# A minibinder against the phenylalanine patch of a DUF924 protein

A phenylalanine next to a tryptophan is the landmark of this site on a DUF924 domain-containing protein from Enterobacterales. The binder is a helical, 73-residue miniprotein. All structures and binding effects here are computed rather than measured, and they may be mistaken.

Target sequence: MEYMPLLEFWFHDQHRPLWFSRNDDFDAQCKHRFYPLWQAACRGELFHWRDRPQGRLAEIVLLDQLSRNLNRNDARAWQQDGMALILSQELVYQPMWNDLNSNEQGVSLLPMMHAESRVIHQEAERLFTALNEPGFLNAEIKHRAIIERFGRYPHRNSLLGRNSTPDEVEWLKHNKGF

Starting binder: SPTEELIDIAENSKSPKEVEDRADDYLENSGLDGEEVYYAFKEAEKRLKAAGLDEELLKALKKIAYSFGYMQL

The predicted pose of the binder on its target:
Amino acid sequence: MEYMPLLEFWFHDQHRPLWFSRNDDFDAQCKHRFYPLWQAACRGELFHWRDRPQGRLAEIVLLDQLSRNLNRNDARAWQQDGMALILSQELVYQPMWNDLNSNEQGVSLLPMMHAESRVIHQEAERLFTALNEPGFLNAEIKHRAIIERFGRYPHRNSLLGRNSTPDEVEWLKHNKGF
Amino acid sequence: SPTEELIDIAENSKSPKEVEDRADDYLENSGLDGEEVYYAFKEAEKRLKAAGLDEELLKALKKIAYSFGYMQL
């Protein structure tokens, strides 16, 4: 299986705005074109992609981003976040990460932004601060504030079968998807 | 329109920090999704560049608008 078609699709200028909202047609395209590839990524079968920075990025995009596009209103959207986080860590401290452009670098860091960990967000803020790409740092600051307050993302609680605290219930009244 | 609001904020603010604060407040309360924010910003950017807006103010607006786009929590 080849990773370049996925990268061309995901980073296409016409598709970048669709990273930011729910779009049924875009999600259908993701499923039509990349569902078997996503399944292979979830099983760890794409390990040969890790010889190249673009292949590592593509594996991260499958596990962190496409998991969400393919699993709306489903806890499976987050089931691969642990693997995506480790792959991000194994990429971003290596010299090969510098072969990616700044937008690709930002996307490779998103598993850290999605982590329910104060420790990871401390490092994420440092890395996004160094990144010269608009918006990533401000998004990380907003995400980290949630983790610093609650230790987790409360909007995930219902689908994960986690009981919300009274503070989280009150917060959720005004903070539904960000 | 969201484009007109972003233009107003950028043109009538005195510093990058003021742009950031006003844009963030507007967008947080707008009900717009990230795609709507992105397209409103791209049109505002086109018009603000044509009008010769200070690059530091435009950079501040872009920073805020793009931060609404990294939200696949």

That phenylalanine is target F20. Binder helix 3 lies against it and target P17, helix 2 faces target K142, and helix 4 runs past target P134 to A139. Each trial makes one mutation in the parent, meaning the best design so far.

## Helix 4 and the rim of the site

The first trial changes S to N at position 67. This helix 4 serine hydrogen-bonds to target N138 and rests against G135 and A139. Predicted binding holds about steady, and the parent stays. The asparagine bonds to target R16 and touches F20 and G135, while binder Y38 and Y70 lose F20, so gains and losses may cancel.

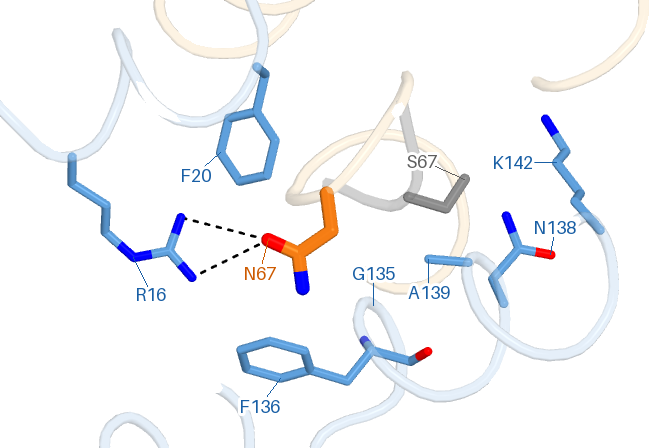
S to N at position 67 near target R16, F20, G135 and N138, with the old side chain gray, the new one orange and target residues blue. These views use one predicted model apiece and draw its polar contacts as dashes; the text goes by what most predictions agree on, which may be fewer bonds.

Next comes E to K at position 35, in helix 3, where the glutamate hydrogen-bonds to target S21. The variant is predicted to be a much stronger binder and becomes the parent. The lysine only grazes target P17, F20 and their neighbors, but the binder's far end rearranges, bringing Q72 and L73 onto F20. The charge reversal may favor that arrangement, though the lysine's own contacts don't explain it.

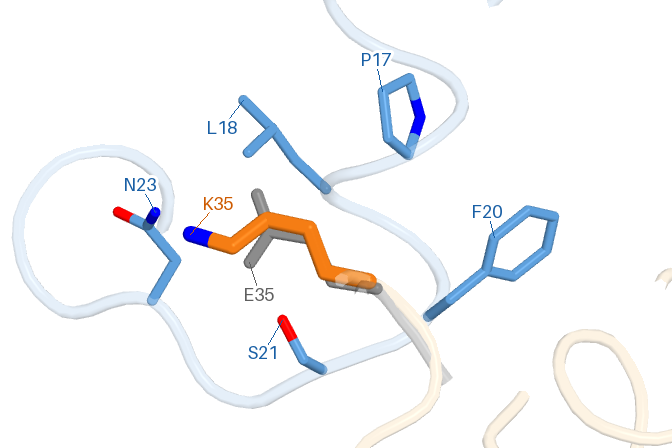
E to K at position 35, beside target P17, L18, F20, S21 and N23.

In helix 2, binder D24 forms a salt bridge with target K142. With D to L at position 24, computed binding deteriorates sharply. No reliable bound arrangement emerges. Leucine cannot pair with a positive charge, so the missing bridge is a plausible part of the cost.

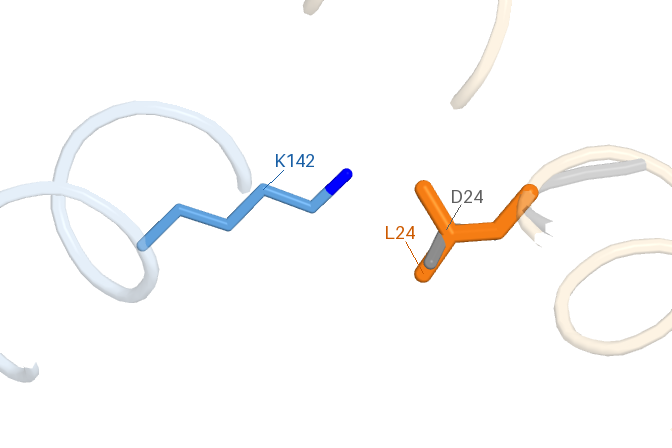
D to L at position 24, overlaid on the parent's pose near target K142.

Binder Y38, in helix 3, lies against target P17 and F20. Changing Y to R at position 38 is expected to lower affinity greatly. The variant has no convincing placement on the target. Proline and phenylalanine rings suit an aromatic partner, which a flexible, charged arginine probably replaces poorly.

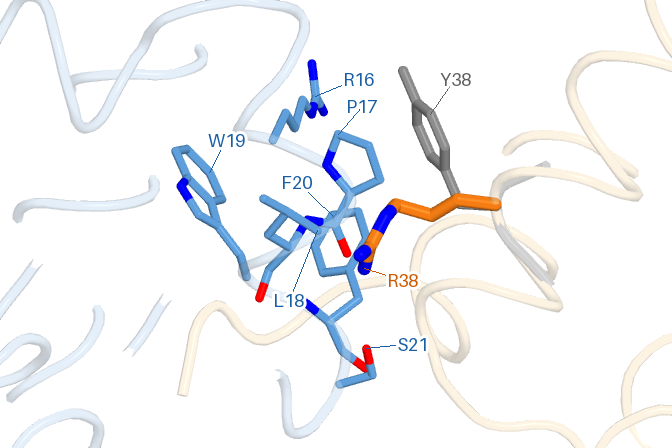
Y to R at position 38, overlaid on the parent's pose near target R16, P17 and F20.

## The binder's C-terminal end

Y to H at position 70 replaces a helix 4 tyrosine that hydrogen-bonds to target R16 and contacts F20, G135 and F136. The predicted hold is far looser than the parent's. The binder shifts, and the histidine ends up by target H143, G177 and F178. Its smaller, more polar ring probably cannot both cover the phenylalanines and reach R16.

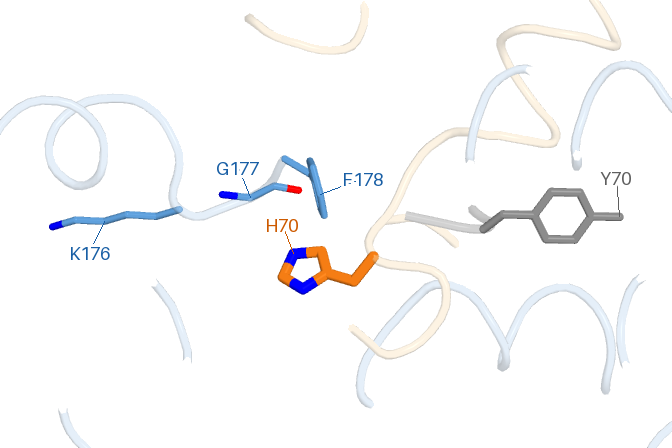
Y to H at position 70 in the variant's pose, near target G177 and F178.

The parent's terminal L73 nestles against target W19, F20 and L110, with backbone hydrogen bonds to Q65 and H114. On trying L to V at position 73, modelled binding drops steeply. The binder moves, and the valine lands among target H114, H143, Y153 and H155. Valine is hydrophobic too, but perhaps too short for the leucine's pocket.

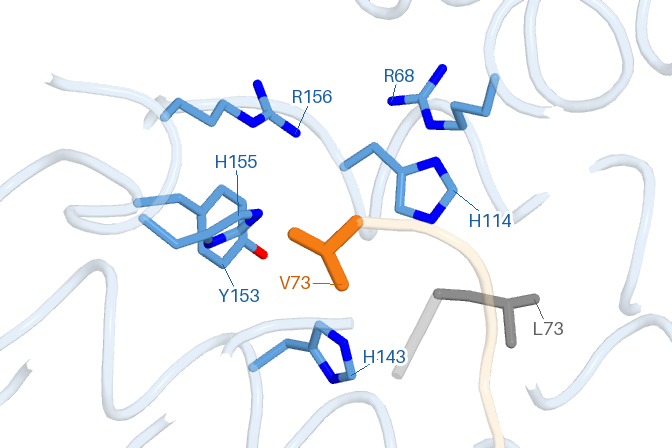
L to V at position 73 in the variant's pose, near target H114, H143, Y153 and H155.

Binder M71, in helix 4, touches target A139, K142, H143 and F178. The variant with M to I at position 71 is predicted to bind much more weakly than the parent. Its position on the target is uncertain. Isoleucine branches next to the backbone, which may not suit a space occupied by a slender, flexible chain.

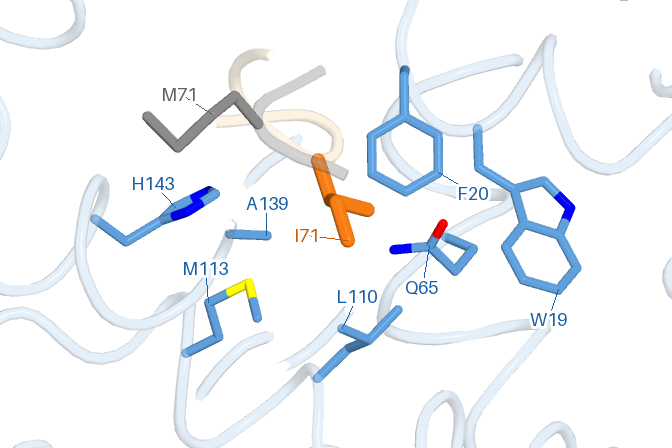
M to I at position 71, with target F20, L110, A139 and H143.

Earlier in helix 4, binder Y66 leans on target P134. For Y to R at position 66, predicted binding worsens considerably. No dependable complex results. The lost contact alone hardly explains this, since it also disappeared in the first trial without a net cost. A positive charge near target R16 might contribute.

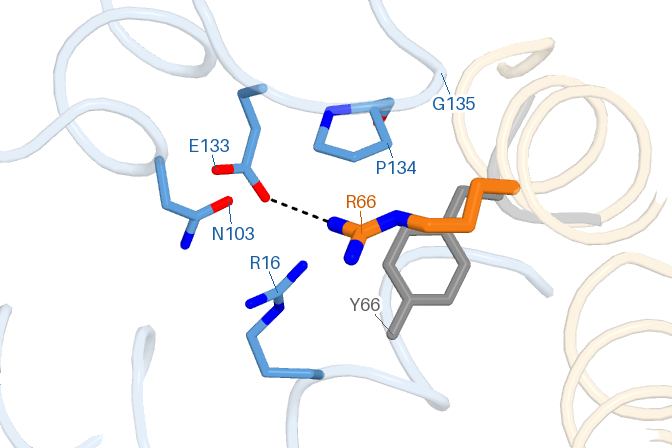
Y to R at position 66, near target R16, E133 and P134.

## The loop at S21 and the pocket by A139

Binder D33 sits against target S21, in the loop leading into helix 3. Changing D to E at position 33 is expected to reduce affinity markedly. The glutamate only brushes S21, and neighboring binder G34 loses its backbone hydrogen bond to target F20. The charge is the same, so the extra length probably disturbs this close approach.

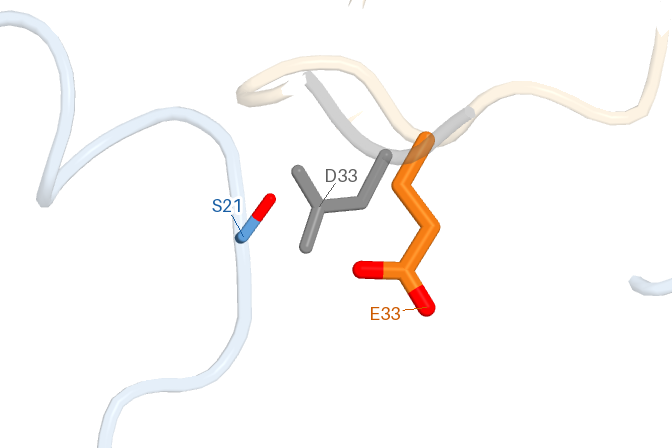
D to E at position 33, beside target S21.

M to Y at position 71 revisits the methionine lying between target A139, K142, H143 and F178. The modelled grip is much looser than the parent's. The tyrosine finds target F20, L110, M113 and F136, but the binder shifts, breaking the bonds from its G34 to F20 and its Y70 to R16. The ring seems to fit only by displacing other contacts.

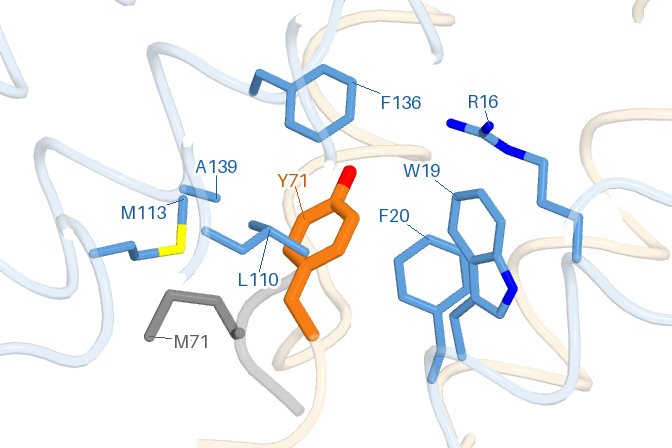
M to Y at position 71 in the variant's pose, among target F20, L110, M113 and F136.

Another trial puts a smaller residue in place of that methionine, M to V at position 71. Binding falls a long way in the prediction. No trustworthy pose appears. With isoleucine and tyrosine, this suggests that the site needs methionine's unbranched reach as well as hydrophobicity.

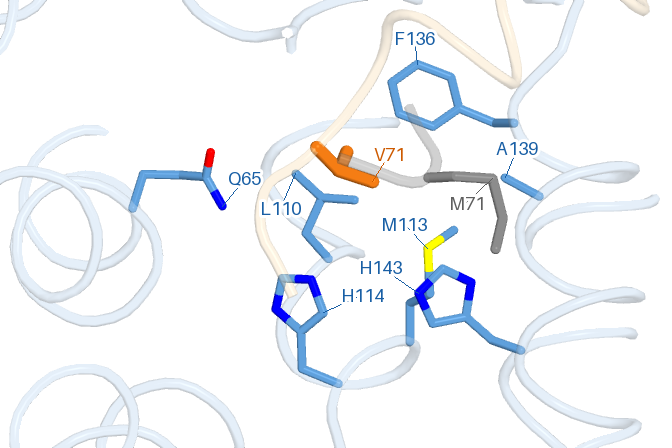
M to V at position 71, overlaid on the parent's pose near target L110, A139 and H143.

In the current parent, binder S67 touches target G135 and hydrogen-bonds to N138 and the A139 backbone. The variant with S to R at position 67 is computed to be a far weaker binder. It has no well-defined placement. Asparagine was tolerated in the starting design, so arginine's greater bulk, or its charge near target K142, is the likely problem.

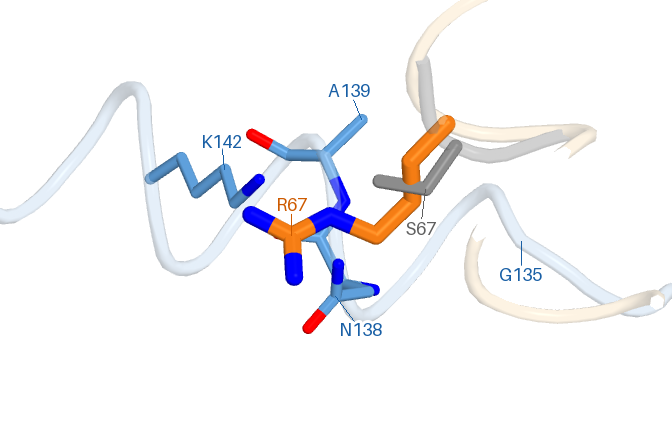
S to R at position 67, overlaid on the parent's pose near target G135, N138, A139 and K142.

## The contacts at P17 and K142

Y to T at position 38 swaps out the ring resting on target P17 and F20. Predicted binding deteriorates substantially. The threonine makes only glancing contact with F20. Together with the arginine result, this points to the broad aromatic face as the useful feature.

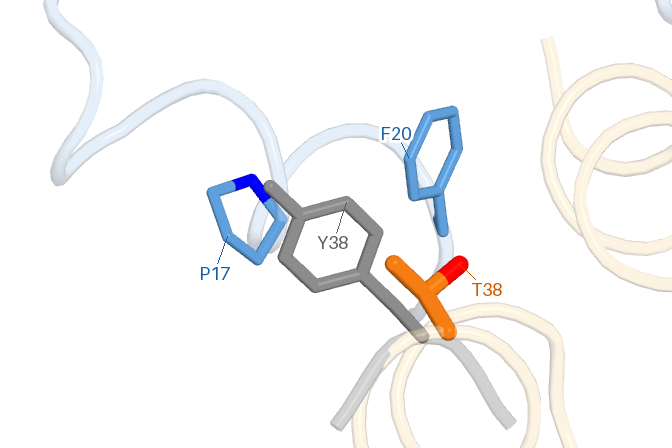
Y to T at position 38, beside target P17 and F20.

D to E at position 24 lengthens the acid paired with target K142. This mutation is expected to lower affinity a great deal. The salt bridge survives, but the binder shifts, losing the bonds from its G34 to target F20 and its Y70 to R16. Charge alone appears insufficient: aspartate's length may let the bridge form with everything else in register.

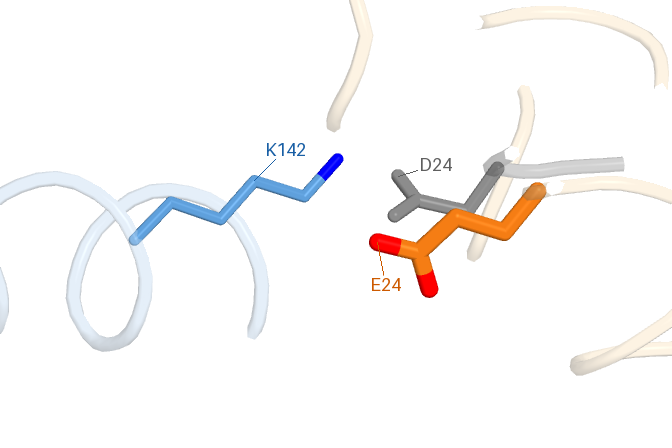
D to E at position 24, opposite target K142.

## The surfaces around W19 and F20

L to N at position 73 puts a polar residue where leucine meets target W19, F20 and L110. Against the parent, the predicted hold is far looser. The asparagine turns toward target H155, R156 and F178, and binder Y70 loses its bond to R16. Although similar to leucine in size, an amide presumably gains little from that greasy pocket.

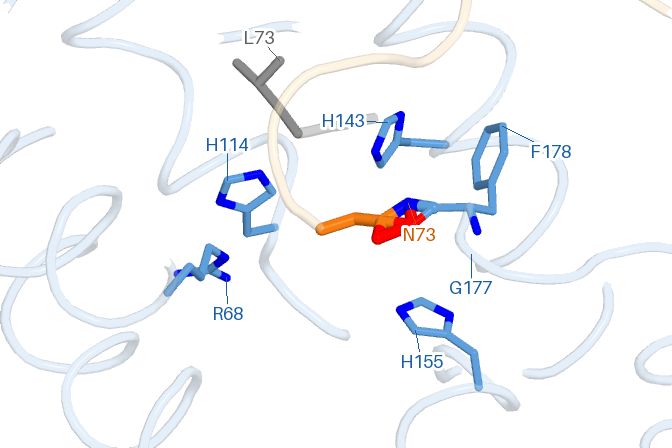
L to N at position 73 in the variant's pose, near target H155 and F178.

The same pocket-filling leucine is the subject of L to E at position 73. Modelled binding drops sharply. The glutamate leaves the pocket and makes a backbone hydrogen bond to target R68. Burying a charge is costly, and all three replacements suggest a need for both leucine's reach and its nonpolar character.

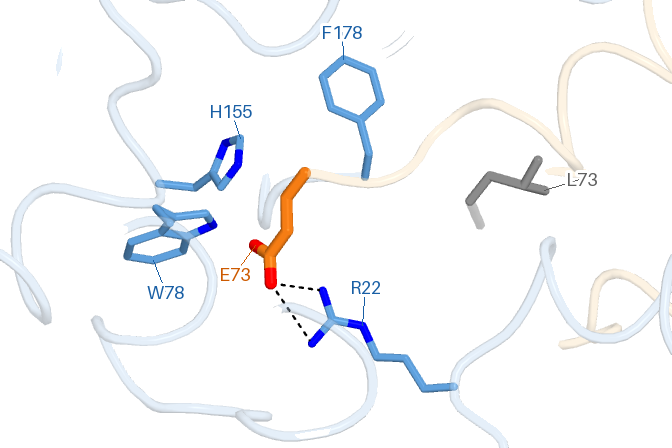
L to E at position 73 in the variant's pose, near target R22, W78, H155 and F178.

D to Q at position 33 replaces the loop aspartate touching target S21. This variant is predicted to be much weaker than the parent. Where it would sit is unclear. Glutamine shares glutamate's extra length, so the loop may need aspartate's short side chain, which often stabilizes the start of a helix.

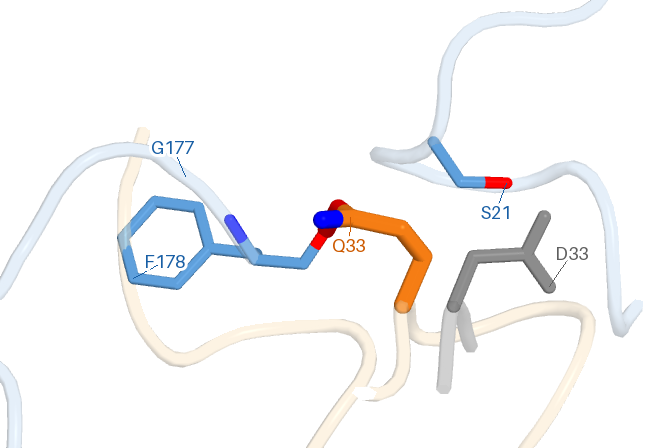
D to Q at position 33, with target S21, G177 and F178.

Binder G69, in helix 4, scarcely reaches target F20. With G to M at position 69, predicted binding improves greatly, and the variant becomes the parent. The methionine settles against F20, while binder K63 meets target P134 and N138 as K62 and Y66 release P134. The gain probably comes from covering more of the phenylalanine, and replacing glycine may also steady the helix.

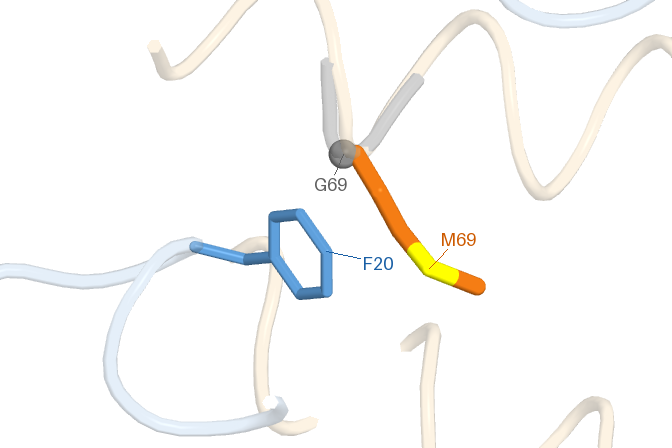
G to M at position 69, beside target F20.

## The whole interface

The best design carries E to K at position 35 and G to M at position 69. It is predicted to bind far better than the start, with a confidently modelled interface.

Final binder: SPTEELIDIAENSKSPKEVEDRADDYLENSGLDGKEVYYAFKEAEKRLKAAGLDEELLKALKKIAYSFMYMQL

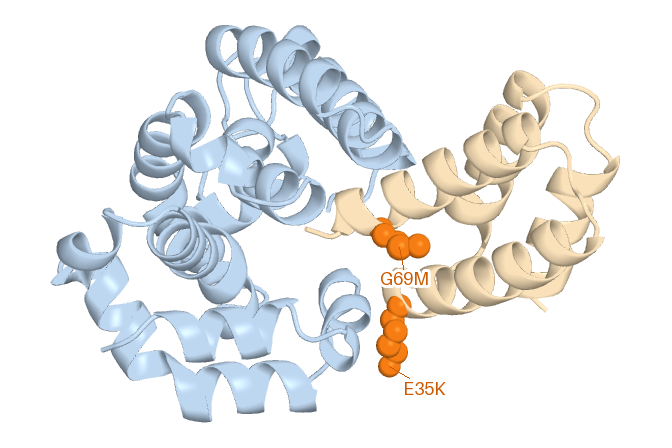
The final complex, with the target pale blue, the binder pale orange and the mutated side chains as orange spheres.

The predictions favor surrounding target F20 with well-fitted aromatic and nonpolar side chains. On the binder, that means tyrosine at 38 against target P17, methionine at 69, tyrosine at 70 reaching target R16, and leucine at 73 beside target W19 and L110. Position 71 favors flexible methionine against target A139, H143 and F178.

At the edges, they favor short aspartates at binder positions 24 and 33, facing target K142 and S21, and a small polar residue at 67. Lysine is preferred to glutamate at 35, and tyrosine to arginine at 66, for less clear reasons.

The changes to avoid, by these predictions, are arginine at 38, 66 or 67, smaller residues at 38 or 70, branched or aromatic ones at 71, shorter or polar ones at 73, and longer replacements for either aspartate. New contacts seem a poor trade when they cost the backbone hydrogen bond between binder G34 and target F20.